# Substitutions in a nanobody modelled against a TNF receptor-associated factor 2-like protein

The surface covered by the nanobody is a patch of strands and loops on the TNF receptor-associated factor 2-like protein of *Paramuricea clavata*, combining methionine, leucine, phenylalanine and proline with polar and acidic side chains. All structures and binding outcomes here come from prediction, not experiment.

Target sequence (possibly one domain of the protein): MCAKLYMNGDGFGKGSHLSLFFVVMKGDYDALQTWPLQKKITMMLLDQGNGDHMIDAFNSDPQSSSFQRPKSDMNIASGSPLFMPLGSLNNRQYIKDDVMFIKIIVD

Starting nanobody: QVQLQESGGGLVQAGGSLRLSCAASGSISSIYASTWYRQAPGKQREWVATMYNSGKTFYASSVEGRFTLSRDNAKNTVYLQMNSLKPEDTAVYYCNLANRLTDYWGQGTQVTVSS

Modelled complex:
Amino acid sequence: MCAKLYMNGDGFGKGSHLSLFFVVMKGDYDALQTWPLQKKITMMLLDQGNGDHMIDAFNSDPQSSSFQRPKSDMNIASGSPLFMPLGSLNNRQYIKDDVMFIKIIVD
Amino acid sequence: QVQLQESGGGLVQAGGSLRLSCAASGSISSIYASTWYRQAPGKQREWVATMYNSGKTFYASSVEGRFTLSRDNAKNTVYLQMNSLKPEDTAVYYCNLANRLTDYWGQGTQVTVSS
Repeated sequence: MCAKLYMNGDGFGKGSHLSLFFVVMKGDYDALQTWPLQKKITMMLLDQGNGDHMIDAFNSDPQSSSFQRPKSDMNIASGSPLFMPLGSLNNRQYIKDDVMFIKIIVD
Repeated sequence: QVQLQESGGGLVQAGGSLRLSCAASGSISSIYASTWYRQAPGKQREWVATMYNSGKTFYASSVEGRFTLSRDNAKNTVYLQMNSLKPEDTAVYYCNLANRLTDYWGQGTQVTVSS
């Protein structure tokens, strides 16, 4: 898997939001997995100060091609075009010393 | 289908209050993010505030402490409570409701704050 982060947004979030997407990638053990994926995806942008993290969670859609067994290196991304408003990035310590942390939990 | 209707705008004196409403005629329970924008004459549209389905809210620094988002899921309605209004808050206010696939825009409601 990987995450796609758009610092100036993507889709209907472009120019207004930070966009964050989850991507299923082709892997050597795909034949051992159950397809389509039925997982809960949690995506977090960590607040490096007081722990007031930005959190978005969603369940995989079994009818979406995003969660089918990959036929190419990457499936179509899924996630949040409106993950976080750009104007709010300074409301907390999401970026500290030019570093941000993204946490992805798949369960 | 989601249809949006904004209301609650008008003319108010500086220091006054208004409550904007954005009513959705659809599956508001599937709405991921609710956002208010505003656009003053001759200026670009600016972000005002966002509320996520988790209840987490963010506000532009120019309105933080004065504006409050809330929602009533039973009425499929999102509210923007605007207190301590200033002439600089004069704009057309637009509601944007989004799920993960698309967003919807209202037509806008005029807010005019006189000094």

Residues are numbered sequentially along each chain, not by an antibody scheme. In the starting model, binder CDR2 lies against target M54 and L82 to P85, CDR1 meets target D56, S80 and L82, and CDR3 reaches target F12, D56, F58 and S80. Each candidate is compared with the parent, the best design up to that point. All substitutions are in the binder.

## Y59E

Binder Y59, in CDR2, only grazes target N91. Its replacement by glutamate is computed to be about neutral, and the parent is retained. E59 is just as marginal a contact, which probably explains why so different a side chain is tolerated.

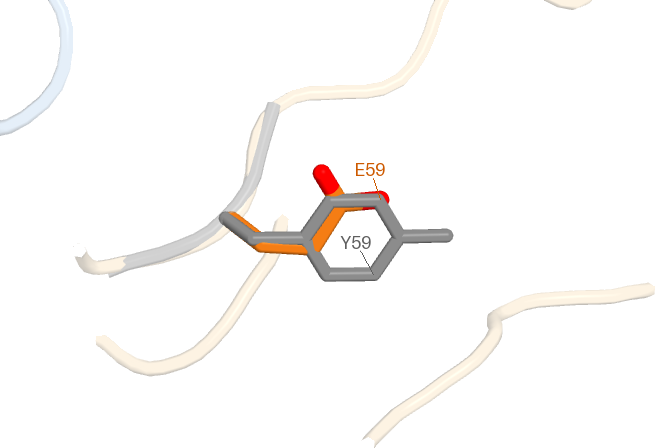
Y59E, with the old side chain gray and the new one orange; target residues, blue in the close-ups, are too distant to be drawn here. In every panel, a dashed line is a polar contact in that particular model; the text counts only contacts that most of the models share.

## Y52M+F58Y

In CDR2, binder Y52 packs against target M54, L82, F83 and P85 and hydrogen-bonds to the backbone of L82, F83 and M84. Binder F58 rests on target M54, M84, P85, S88 and Y94. The pair is computed to be unfavorable and is dropped. No reliable binding pose emerges. Methionine lacks the tyrosine's ring and hydroxyl, while Y58 adds a polar group to a largely nonpolar contact; either could be responsible.

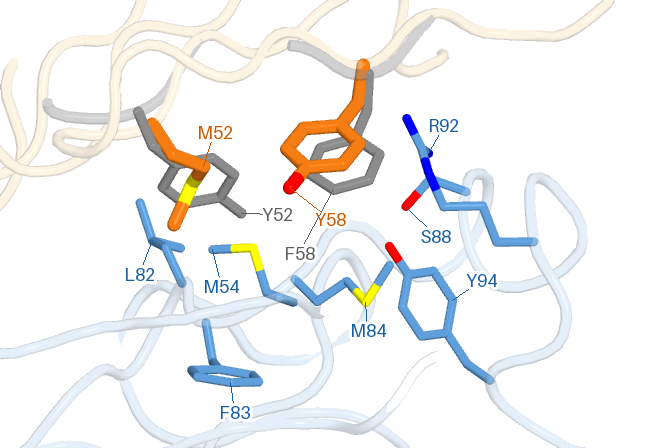
Y52M+F58Y laid onto the parent's pose, with target M54, L82, F83, M84 and Y94.

## A98M+R100H

In CDR3, binder A98 touches target F12, while binder R100 forms a salt bridge with target D56, packs against target F58 and hydrogen-bonds to target S80. This candidate is computed to be strongly unfavorable and is discarded. Its placement on the target is uncertain, and this comparison alone cannot separate added bulk at 98 from the lost arginine.

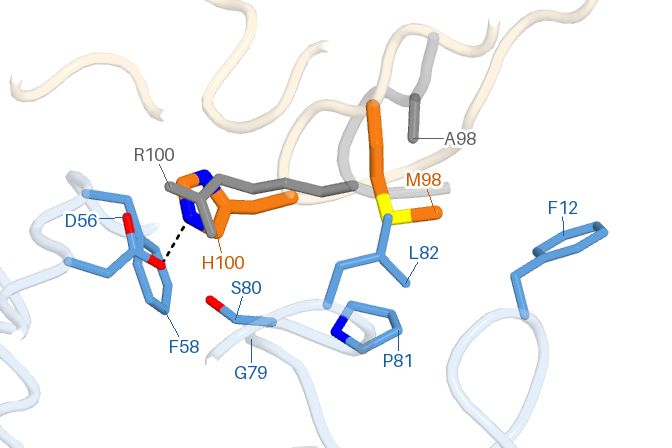
A98M+R100H beside target F12, D56, F58 and S80.

## R100H

Here histidine alone replaces the arginine that contacts target D56, F58 and S80. The substitution is computed to be favorable, and the candidate becomes the parent. H100 hydrogen-bonds to D56 and packs against all three residues. A compact polar ring may fit well enough to offset the lost salt bridge and lost contacts elsewhere, including the bond from binder Y52 to the target M84 backbone. The result also implicates A98M in the preceding loss.

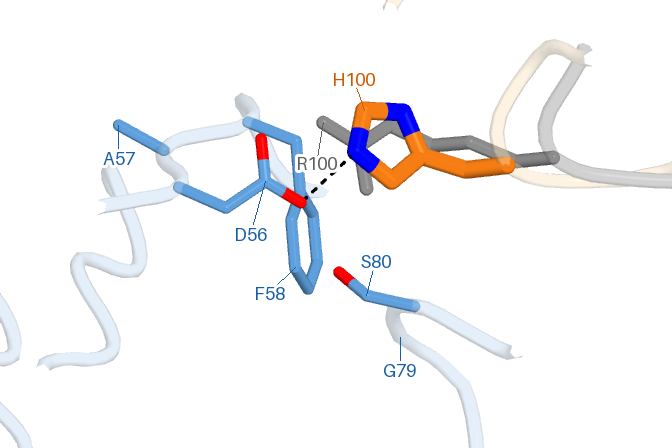
R100H among target D56, A57, F58, G79 and S80.

## H100Q

Glutamine replaces the histidine that bonds to target D56 and lies against target F58 and S80. The change is computed to be highly unfavorable, so H100 stays. The model finds no dependable pose. Glutamine can also hydrogen-bond, which suggests that the shape and rigidity of the ring matter as well.

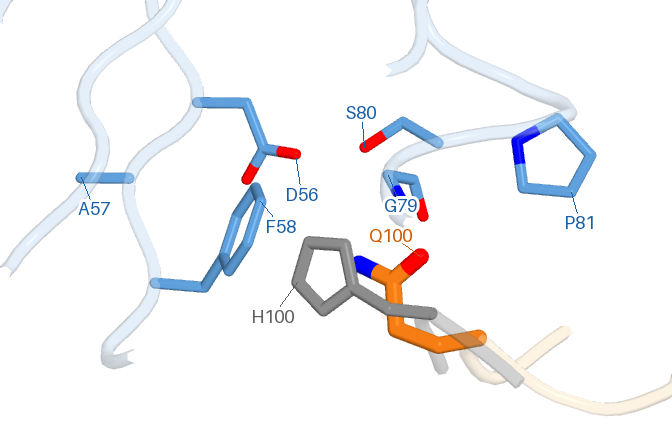
H100Q near target D56, F58, S80 and P81.

## T35I+F58T

Binder T35, in CDR1, brushes target H17 and L82, and binder F58 now covers target M54, M84, P85 and S88. Together the substitutions are computed to be very unfavorable and are not kept. The complex is not confidently modelled. Threonine probably covers too little of the nonpolar patch, although T35I may contribute.

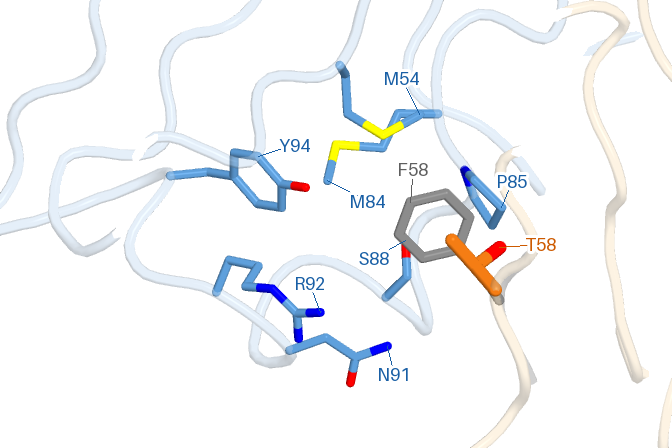
F58T facing target M54, M84, P85 and S88.

## Y32M

Binder Y32, in CDR1, packs against target D56, S80 and L82 and hydrogen-bonds to the L82 backbone. Methionine is computed to make little difference, leaving the parent unchanged. M32 retains only the S80 contact, but binder Y52 regains its bond to the target M84 backbone and binder A98 reaches target L82. These gains may balance the losses.

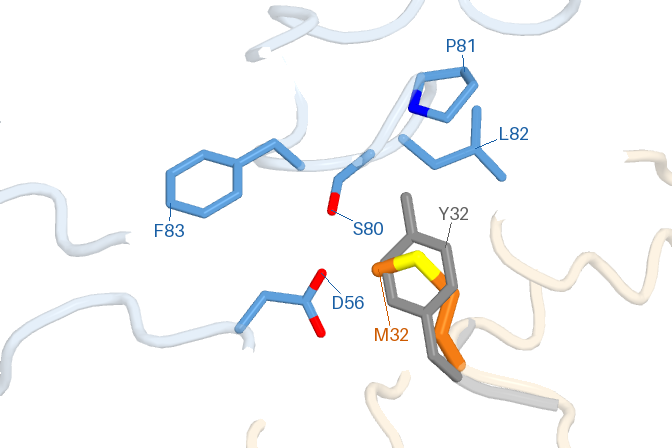
Y32M beside target D56, S80 and L82.

## F58K+A98M

Lysine replaces the binder ring covering target M54, M84, P85 and S88, and methionine replaces the alanine against target F12. The combination is computed to be strongly unfavorable and is set aside. No convincing pose results. A charge probably suits the methionine-rich patch poorly, but A98M is already suspect, so neither takes the blame alone.

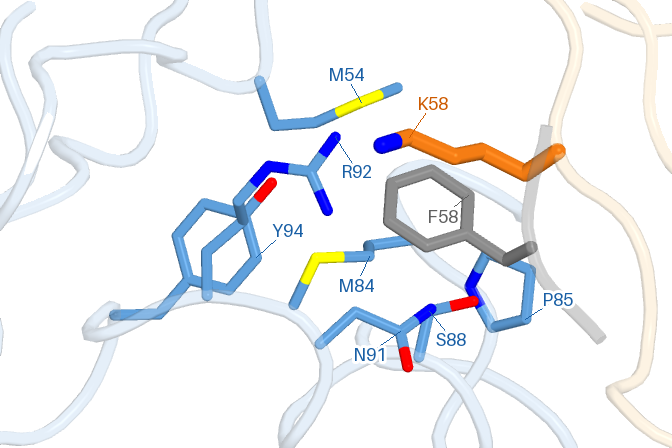
F58K with target M54, M84, P85 and R92.

## Y32R+S54N

Binder Y32 contacts target D56, S80 and L82, whereas binder S54, in CDR2, has no stable partner. This pair is computed to be unfavorable, and the parent stands. R32 forms a salt bridge with target D56 and bonds to the backbone of L82 and F83, while N54 just reaches target I55. The new polar contacts may not repay the lost packing against S80 and L82.

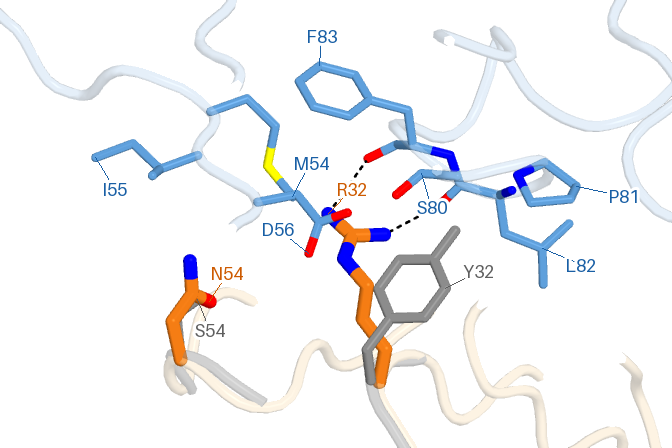
Y32R+S54N near target I55, D56, L82 and F83.

## F58L

Leucine alone replaces the binder phenylalanine lying on target M54, M84, P85 and S88. It is computed to be unfavorable and is not adopted. L58 keeps three of these partners but loses M84, and a new bond from binder K56 to the target H53 backbone does not make up the difference. Nonpolar character alone seems insufficient without the breadth of the ring.

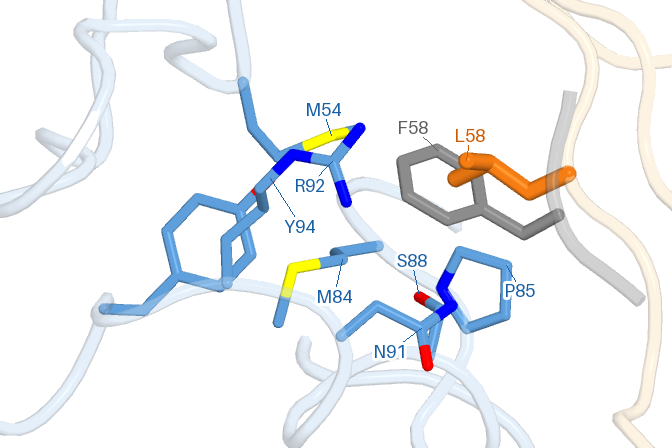
F58L against target M54, M84, P85 and S88.

## S54N+L101R

Binder S54 makes no persistent contact, and binder L101, in CDR3, skims target F12. The two substitutions are computed to be favorable, and both are carried forward. N54 hydrogen-bonds to the backbone of target I55, and R101 packs against target D61 and forms a salt bridge with it. Two nearly idle positions thus acquire polar partners, a plausible source of the gain, though their shares are unresolved.

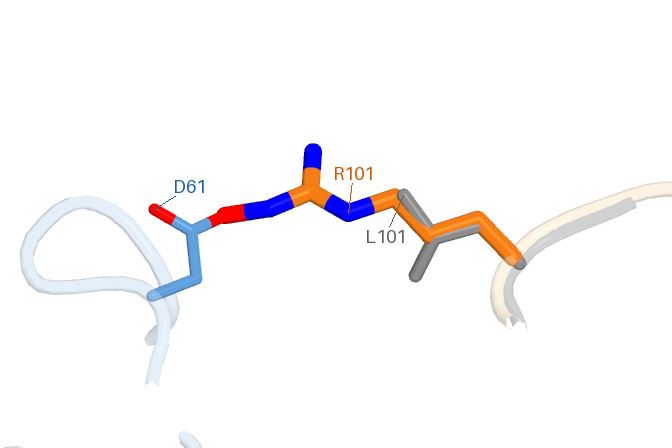
L101R beside target D61.

## Y32Q+F58I

These substitutions remove two binder rings: Y32 from target D56, S80 and L82, and F58 from target M54, M84, P85 and S88. The candidate is computed to be markedly unfavorable and is dropped. It has no well-defined pose. Isoleucine may share the shortcoming of leucine at 58, with Y32Q possibly adding to the loss.

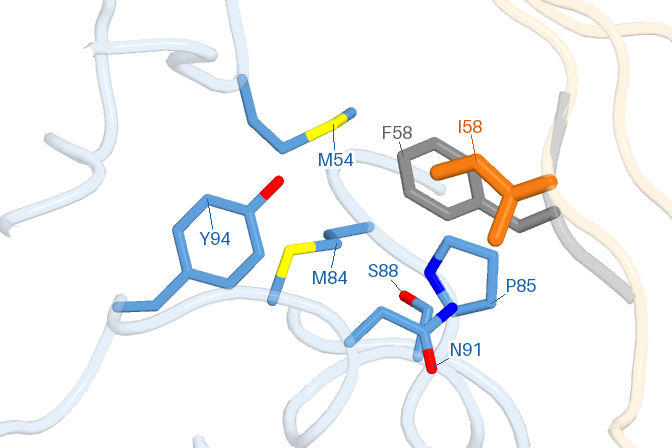
F58I near target M54, M84, P85 and Y94.

## Y32W+N54D

Binder Y32 packs against target D56, S80 and L82 and bonds to the L82 backbone; binder N54 bonds to the target I55 backbone. This combination is computed to be very unfavorable and is not retained. W32 extends its packing to target F83, but both backbone bonds disappear, D54 has no steady partner, and binder Y52 loses its packing on target L82. Tryptophan may disturb its neighbor, and aspartate lacks asparagine's hydrogen-bond donor.

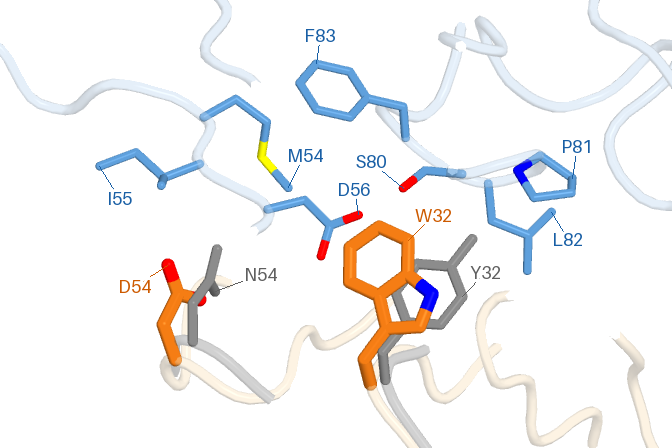
Y32W+N54D with target I55, D56, S80, L82 and F83.

## N54D+R101Y

Binder N54 holds the target I55 backbone, and binder R101 pairs with target D61. Replacing both is computed to be unfavorable, so the parent is kept. D54 only brushes I55, and Y101 makes glancing contact with target F12 and D61. Losing both polar interactions probably accounts for the decline.

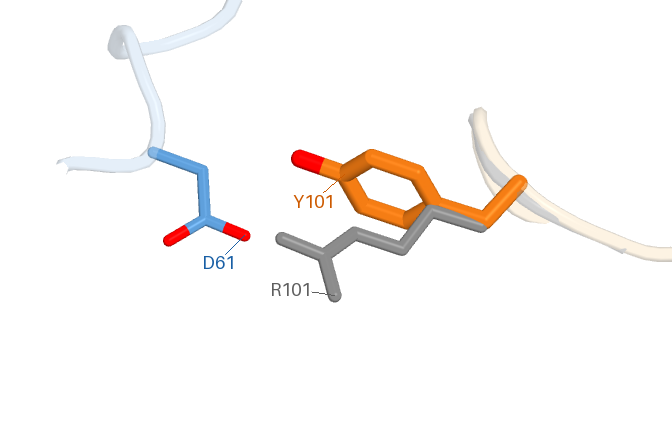
R101Y near target D61.

## Y32R+H100R

Binder Y32 and H100 both touch target D56 and S80, with Y32 also on target L82 and H100 on target F58. The double arginine is computed to be highly unfavorable and is discarded. Both new side chains form salt bridges with D56 and hydrogen bonds to the target backbone, so the contacts alone do not explain the loss. Two positive charges may crowd one aspartate, and binder K56 also approaches the like-charged target R92.

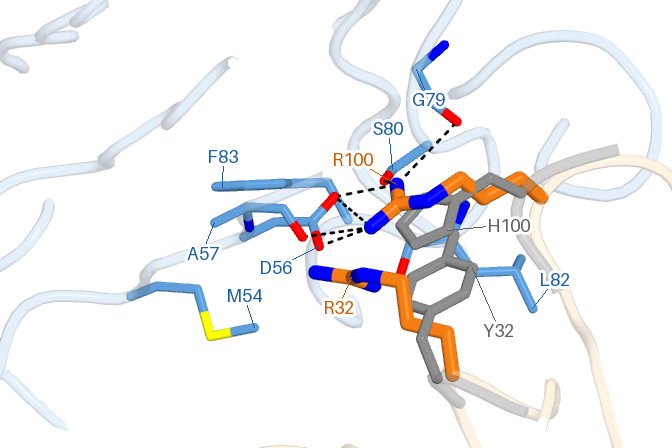
Y32R+H100R around target D56, A57, G79, S80 and L82.

## F58N+D103F

Binder F58 covers target M54, M84, P85 and S88, and binder D103, in CDR3, rests against target F12. The pair is computed to be strongly unfavorable and is not pursued. The binder cannot be placed with confidence. A small polar residue at 58 is a likely cause, leaving the effect of D103F unknown.

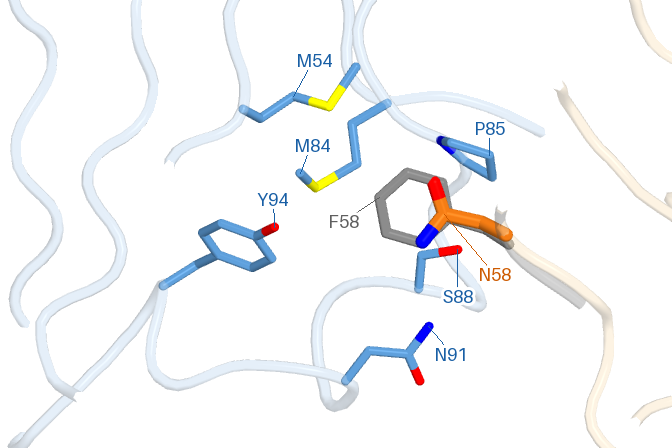
F58N facing target M54, M84, P85 and S88.

## T57I+D103G

Binder T57, in CDR2, has no lasting target contact, while binder D103 lies against target F12. This candidate is computed to be favorable and becomes the parent. I57 still has no partner, and G103 scarcely reaches F12. Elsewhere, binder W47 gains packing on target S16 and H17, and binder K56 shifts its packing from target M54 to D52. Binder Y32 and Y37 lose packing on target D56 and S16, respectively. Direct contacts do not explain the gain, which may reflect a slight reseating of the binder.

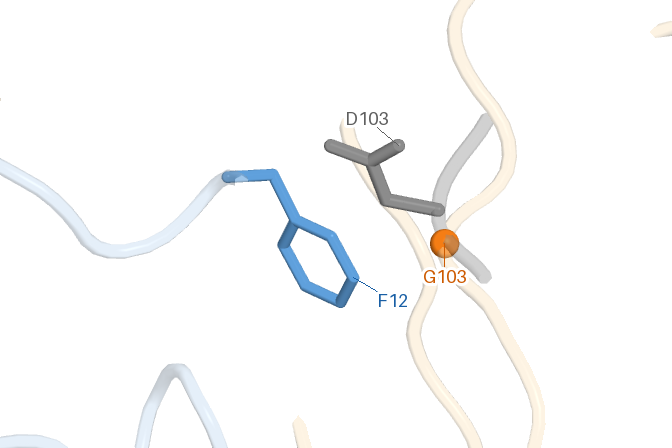
D103G beside target F12.

## Y52E+N54V

Binder Y52 packs against target M54, L82, F83 and P85 and bonds to the backbone of L82 and F83, while binder N54 bonds to the target I55 backbone. The substitutions are computed to be very unfavorable and are not kept. No trustworthy pose is obtained. Glutamate would bring a charge into nonpolar surroundings, and valine has no side-chain hydrogen bond to offer.

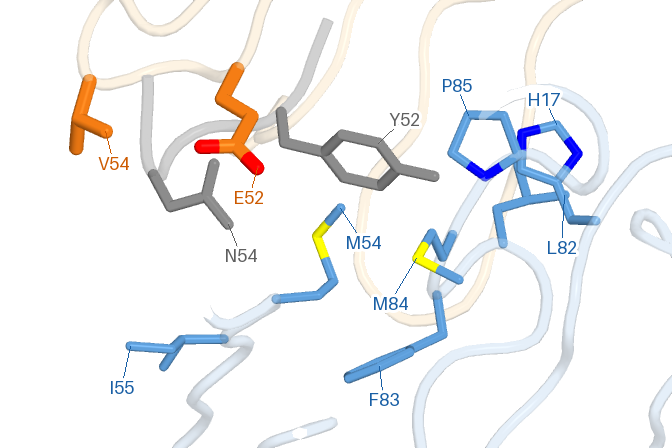
Y52E+N54V with target M54, I55, L82, F83 and P85.

## The resulting design

The best design carries S54N+T57I+R100H+L101R+D103G. It is computed to be far more favorable than the start, with a confidently predicted interface.

Final nanobody: QVQLQESGGGLVQAGGSLRLSCAASGSISSIYASTWYRQAPGKQREWVATMYNNGKIFYASSVEGRFTLSRDNAKNTVYLQMNSLKPEDTAVYYCNLANHRTGYWGQGTQVTVSS

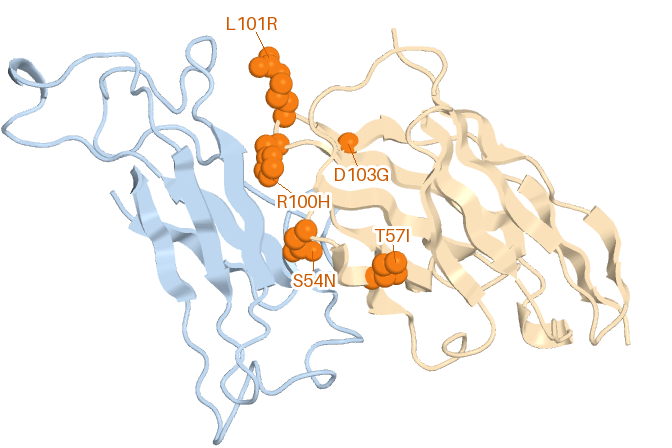
The final complex, with the target pale blue, the binder pale orange and the side chains that differ from the start as orange spheres.

## What the predictions favor on this target

The predictions favor aromatic cover over target M54 and L82 to P85. Binder F58 supplies a broad nonpolar ring, and binder Y52 combines packing with backbone hydrogen bonds. Every candidate altering either scores as unfavorable, although only F58L isolates the effect. Binder Y32 adds contacts with target S80 and L82, but methionine serves about equally well there.

Around this center, the favored contacts are polar. Histidine at binder 100 suits target D56, F58 and S80 better than arginine or glutamine. Asparagine at 54 and arginine at 101, adopted together, engage the target I55 backbone and D61, while binder K56 pairs with target D52. Isoleucine at 57 and glycine at 103 are favored as a pair, without a clear contact-based reason.

The predictions argue against smaller or charged residues at binder 58, methionine in place of the small A98, and combinations that remove the N54 amide. They also disfavor two arginines converging on target D56, where additional salt bridges accompany weaker predicted binding.